Researcher: The nanobody covers a patch of helix, strand and loop on an ABM domain-containing protein from an Acidobacteriota bacterium.

Target: MFARNVTFHVKPNQLKEVASKFEKEILPILRKANGFRDQITMSRNSDETVGISLWNNKAELDAYTRDTDPQVVKLLEPFITGTPDVRTYEVSASTSHKYVLAA

Starting nanobody: QVQLVESGGGLVQAGGSLTLSCVASGRDFSLYSMGWFRQAPGKEREFVAAISFSGDRTNYADSVKGRFTISRDDAKNTVYLQMNSLKPEETAVYYCAASGWLINDSNPEQVGYWGQGTQVTVSS

In silico complex, binder last:
């Protein structure tokens, strides 16, 4: 199972709009993506947002990144300052999600 | 699927100029932020320049600021790199890249598609 961590900063006074756009427009796109398992979205200091998505395997995460993520980016980019930090992780443990490590 | 094809590479003398082009096909180009990377022999691939999907934001490596300009033409599905005042150390294979997020030098793993590359050679 793989995680994709996206950290970005939201323009002043737009965190509520970002949260609404995430729930109403972005989550439906993610739920339909092959290999999607979960989305955890967190905020700090009224401007920093961290989105963690969980995927069955790296191949399905990579396909999402190539072909679907650009639509999500287009919805979010008007609300964002700077350049997001994007990192991929292999999941080593989860209490909520069962997984099998690739050989 | 997106296919990226670079052109405009070649041999140029130091202080000269070249324009690189990258034509994208297969998907809606207006969804993608575009960028250029380069790789010299025996070195890692390094970031050169990027432009957001809207064209409103650009990033440049410090080594090329003021000399290189990235632009896009959505009607032609093409991204350009204008390279001025070229130096011999800028000899490399130049690669076009496509991503959702605006590309920077910190994480090439966010790049979804790569071109095949075009050779640029700067002679002294």

Modeller: All structures and outcomes here are computed predictions, not measurements. Numbering is sequential along each chain, with no antibody scheme.

Researcher: True or false: L to Y at position 102 with Y to E at 113, both in CDR3, favors binding over the starting design.

Modeller: False; predicted binding falls sharply, with no reliable pose. Binder L102 only grazes target T83, but Y113 rests on target R66 and hydrogen-bonds to D67, which glutamate might repel. The start remains the working design.

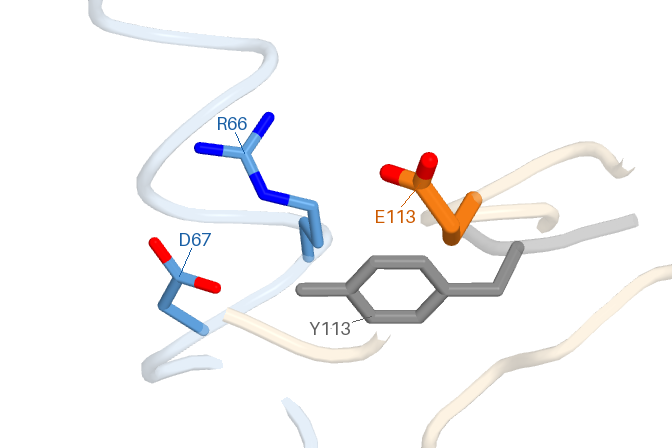
Y to E at 113 near target R66 and D67, with old side chains gray, new ones orange and target residues blue. Each close-up shows one of several predicted models, with close polar atoms joined by dashes; the discussion ignores those that don't recur across predictions.

Researcher: With Y to L at 32 in CDR1 and N to S at 59 in CDR2, would binding strengthen?

Modeller: No, it is predicted to weaken greatly, leaving no dependable pose. Binder N59 hardly reaches target T83. Y32 lies against target P70 and hydrogen-bonds to the R66 backbone, which leucine's side chain cannot do.

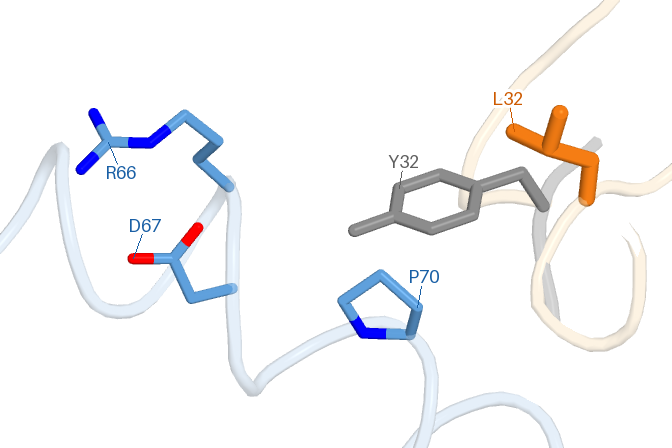
Y to L at 32, with target R66, D67 and P70.

Researcher: Is Y to H at 32 with N to T at 59 beneficial?

Modeller: No, it is highly detrimental in the prediction, again without a credible pose. Histidine can hydrogen-bond but may be too short to bridge target R66 and P70, though position 59 could also contribute.

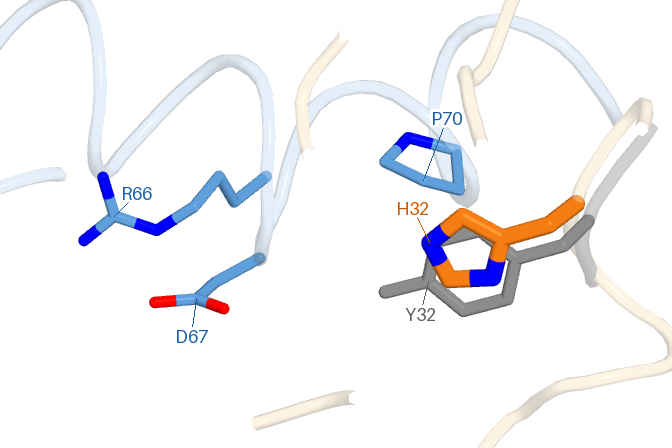
Y to H at 32, with target R66, D67 and P70.

Researcher: Do E to D at 109 and Q to N at 110, in CDR3, improve binding?

Modeller: Yes, predicted binding rises, and this becomes the working design. Both old residues merely brush the target. Now binder D109 lies along target V86, R87 and T88, hydrogen-bonding to the T88 backbone, while N110 meets V86, which binder W101 leaves. Shorter side chains may let the loop approach this strand.

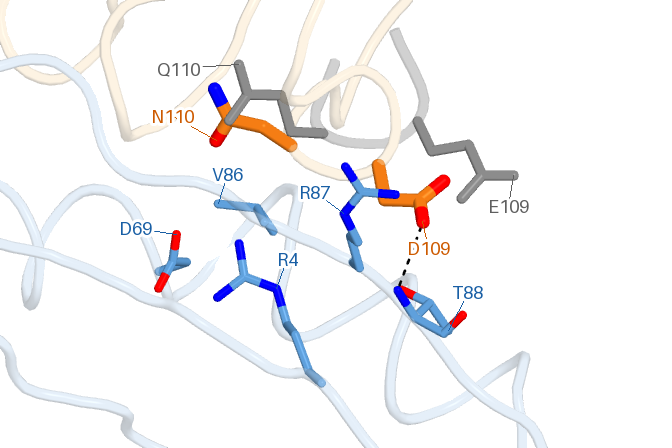
E to D at 109 and Q to N at 110, with target V86, R87 and T88.

Researcher: I'm curious whether S to G at 99 and N to S at 104, in CDR3, hold the target more firmly.

Modeller: Yes, more firmly as modelled, so both carry forward. Position 99 has no lasting contact either way, and 104 eases off target T83. Binder P108 gains target R87, and D109 pairs backbones with V86, perhaps because the loop resettles.

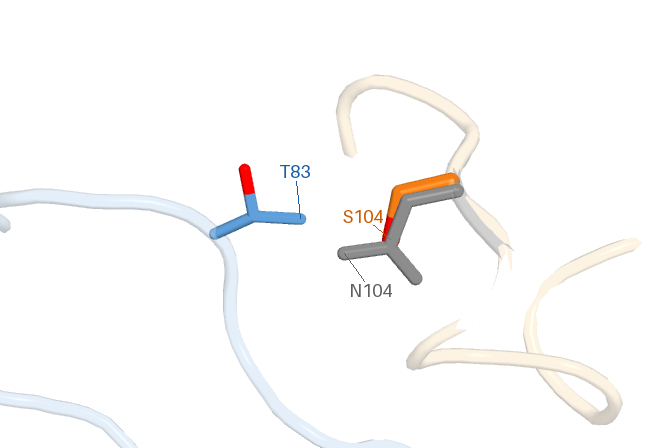
N to S at 104, with target T83.

Researcher: True or false: D to Q at 109 with N to Y at 110 favors binding.

Modeller: False; it is predicted to disfavor binding strongly, and no pose is trustworthy. The old pair fits closely against the target strand at V86, where larger side chains may lack room.

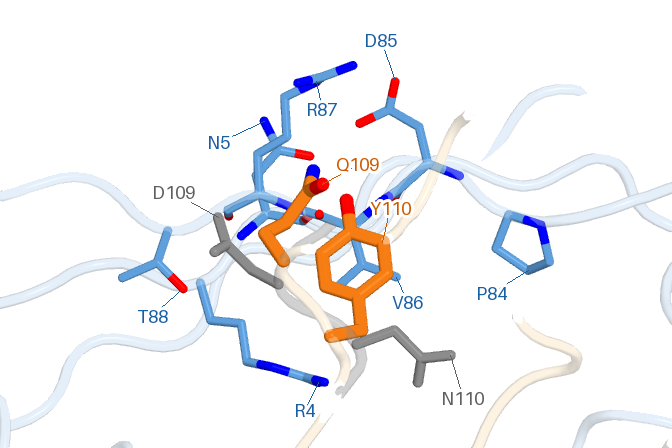
D to Q at 109 and N to Y at 110, laid onto the earlier pose, with target V86, R87 and T88.

Researcher: With R to T at 57 in CDR2 and L to I at 102, would binding strengthen?

Modeller: No, predicted binding weakens greatly. Short, neutral threonine loses arginine's salt bridge to target E77. Binder I102 sits closer against target T83 than leucine does, but P108 leaves R87 and D109 loses its backbone pairing.

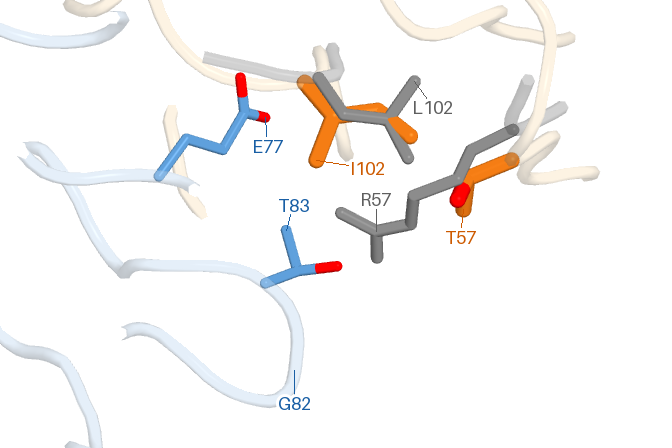
R to T at 57 and L to I at 102, with target E77, G82 and T83.

Researcher: Is Y to R at 32 with D to E at 109 beneficial?

Modeller: No, it is predicted to be detrimental. Binder R32 keeps the bond to target R66 but loses P70. E109 still lies along the strand, yet lacks the hydrogen bonds to target V86 and T88, possibly owing to its extra length.

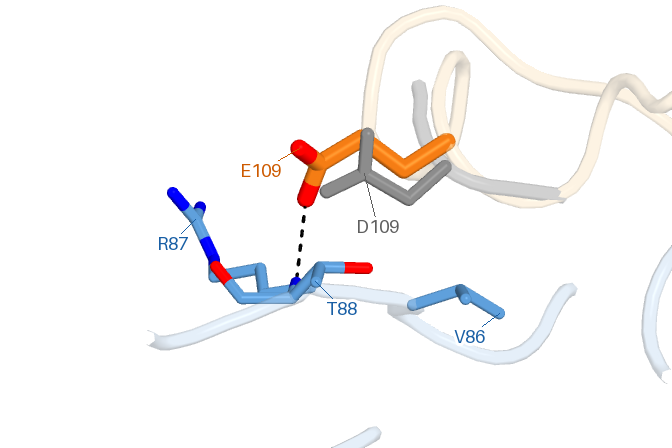
D to E at 109, with target V86, R87 and T88.

Researcher: Do P to Q at 108 in CDR3 and N to E at 110 improve binding?

Modeller: No, computed binding is far worse. Position 108 lets go of target R87. Binder E110 keeps V86 and gains a salt bridge to target R4, but nears negative D69. Binder W101 loses V6 and N107 loses P84 and V86, suggesting a displaced loop.

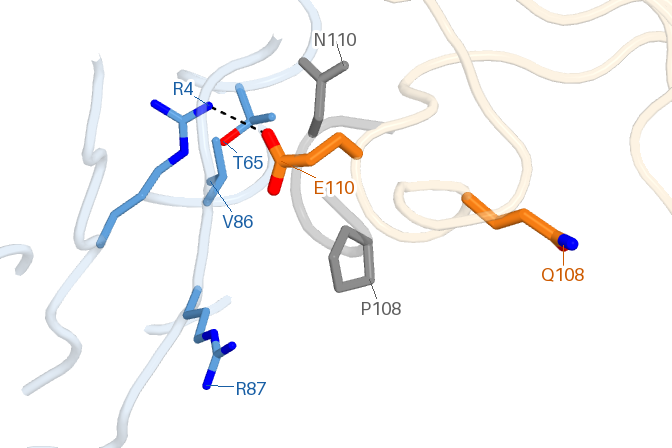
N to E at 110 and P to Q at 108, with target R4, V86 and R87.

Researcher: Is the target held more firmly with R to N at 27 in CDR1 and N to D at 107 in CDR3?

Modeller: No, much less firmly in the prediction. Position 27 trades its salt bridge with target D67 for a hydrogen bond. Position 107 leaves target P84 and V86 for the T88 backbone, and binder D109 loses V86, as though the loop slides along the strand.

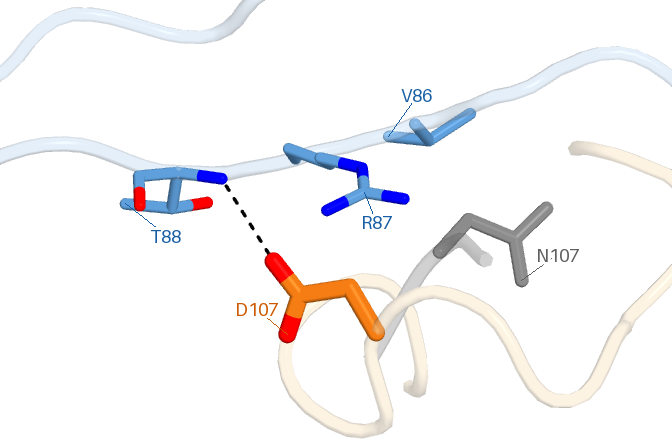
N to D at 107, with the old binder laid onto the new pose, near target V86, R87 and T88.

Researcher: True or false: F to R at 53 in CDR2 with P to L at 108 favors binding.

Modeller: True, as predicted, and this becomes the working design. Like phenylalanine, binder R53 lies against target K74 and E77, but it adds a salt bridge to E77. That may outweigh the nearby positive K74, L108's loss of R87, and D109's looser hold on the strand, though neither replacement is isolated.

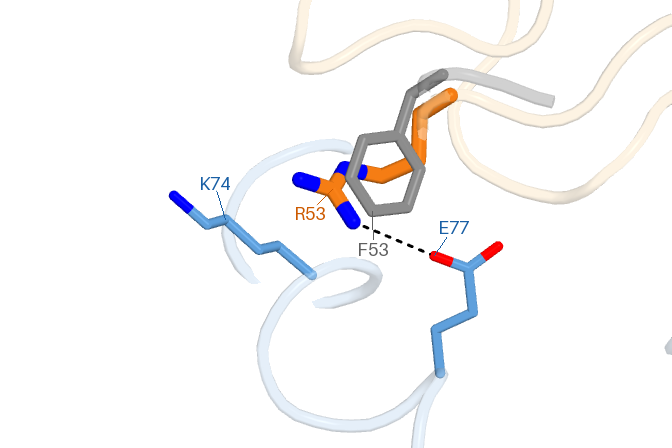
F to R at 53, with target K74 and E77.

Researcher: With R to H at 57 and G to W at 112 in CDR3, would binding strengthen?

Modeller: No, it is expected to weaken drastically, with no reliable pose. Histidine may not reach the target G82 backbone, which binder R57 now bonds to. Tryptophan may crowd target T65 and R66, which glycine just skims.

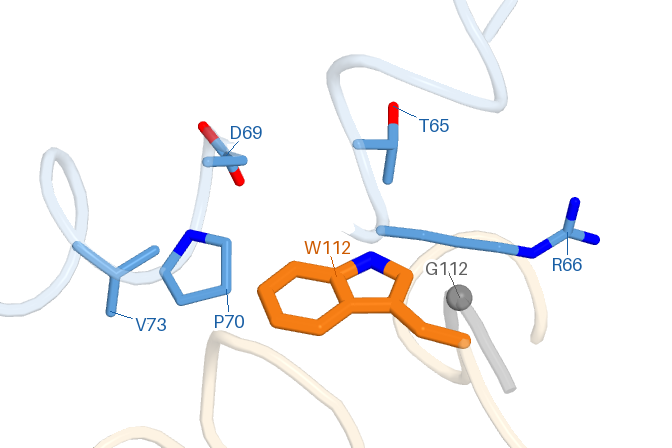
G to W at 112, with target T65, R66 and D69.

Researcher: Is G to V at 100 in CDR3 with S to Y at 104 beneficial?

Modeller: No, it is severely detrimental as modelled, and the pose is uncertain. Binder G100 lightly touches target P70 and V73, and S104 grazes T83. Added bulk at either could push the loop away.

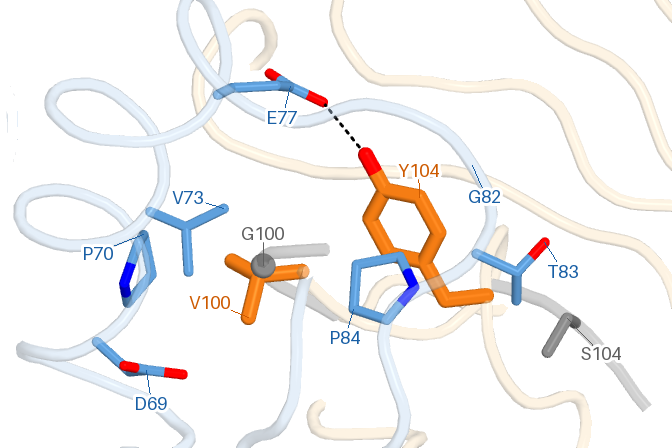
S to Y at 104 and G to V at 100, with target P70, V73 and T83.

Researcher: Do W to I at 101 in CDR3 and N to L at 110 improve binding?

Modeller: No, predicted binding drops steeply. Binder W101 spans a hydrophobic patch of target V6, V73, L76, I80 and P84, whereas the smaller isoleucine reaches only V73 and P84. L110 keeps the V86 contact.

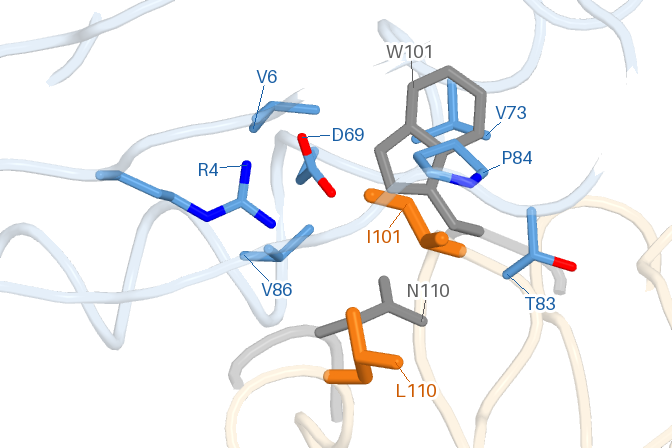
W to I at 101 and N to L at 110, with target V6, V73, P84 and V86.

Researcher: I wonder whether W to R at 101 with N to M at 110 holds the target more firmly.

Modeller: No, far less firmly by prediction, with no convincing pose. Arginine's charge probably suits that hydrophobic patch poorly, and methionine may be too long beside target V86.

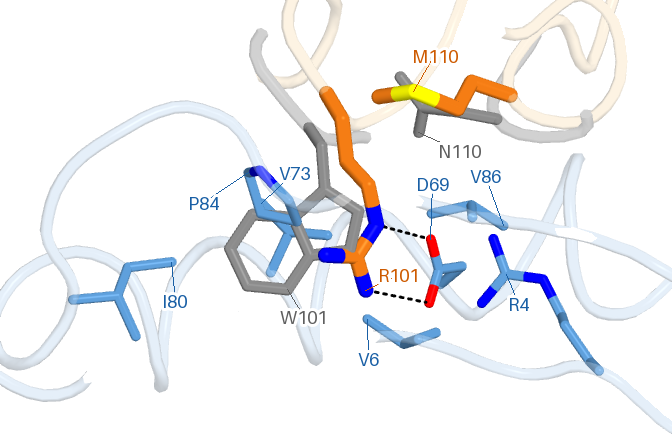
W to R at 101 and N to M at 110, with target V6, V73, I80 and V86.

Researcher: True or false: Y to F at 32 with R to E at 53 favors binding.

Modeller: False; it is predicted to disfavor binding. Binder F32 keeps target P70 but, lacking the hydroxyl, loses the R66 bond. E53 replaces the salt bridge to target E77 with a like charge, although binder R57 regains its own bridge there.

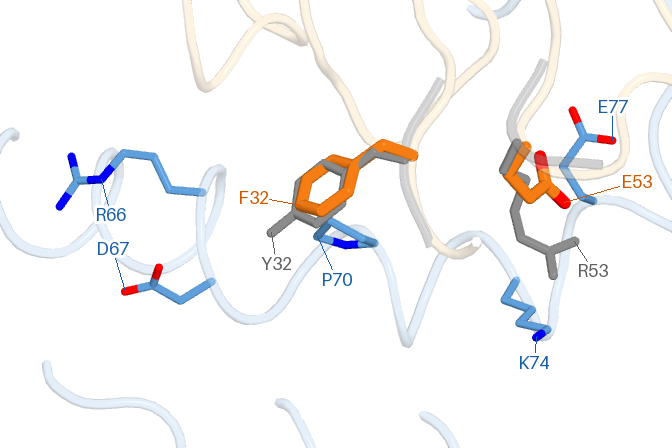
Y to F at 32 and R to E at 53, with target R66, P70 and E77.

Researcher: With G to N at 112 and Y to W at 113, would binding strengthen?

Modeller: No, modelled binding weakens greatly. Binder N112 gains contact and a backbone hydrogen bond at target T65, while W113 keeps R66 but loses tyrosine's bond to D67. That exchange alone doesn't explain so large a drop.

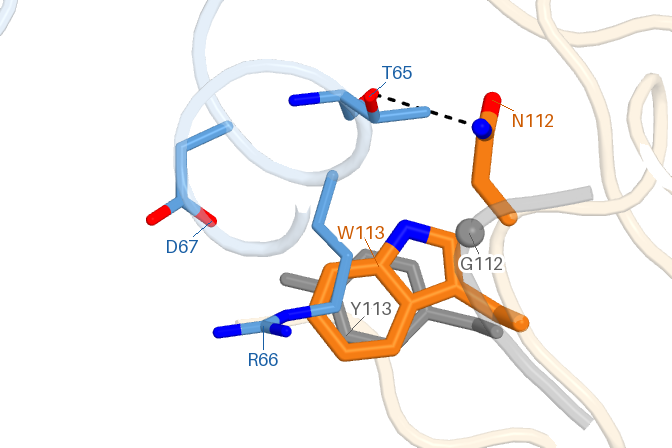
Y to W at 113 and G to N at 112, with target T65, R66 and D67.

Researcher: Which candidate is best overall?

Modeller: The working design, carrying R53, G99, S104, L108, D109 and N110, has a confident interface and far better predicted binding than the start.

Final nanobody: QVQLVESGGGLVQAGGSLTLSCVASGRDFSLYSMGWFRQAPGKEREFVAAISRSGDRTNYADSVKGRFTISRDDAKNTVYLQMNSLKPEETAVYYCAAGGWLISDSNLDNVGYWGQGTQVTVSS

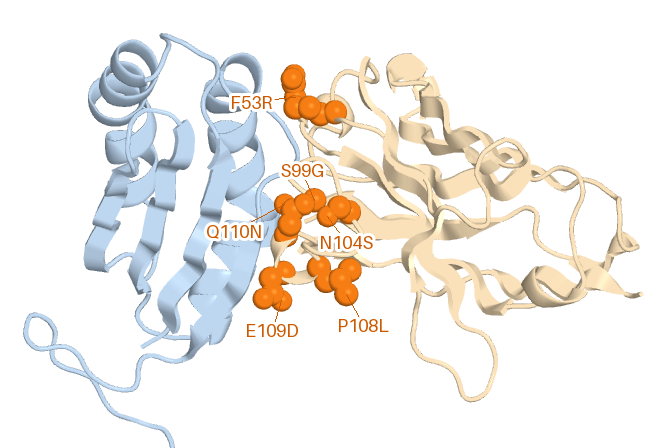
The final complex, target pale blue and binder pale orange, with side chains that differ from the start as orange spheres.

Researcher: What does this target want from a binder?

Modeller: Replacements come in pairs, so individual roles are inferred. The predictions favor tryptophan at binder 101 on the hydrophobic patch, and tyrosines at 32 and 113 for packing and hydrogen bonding around target R66, D67 and P70. They favor arginines at binder 27, 53 and 57, facing target D67, E77 and G82, and short polar N107, D109 and N110 along target P84 to T88. They disfavor negative charge facing D67 or E77, longer side chains at binder 109 and 110, and added bulk at 100, 104 and 112.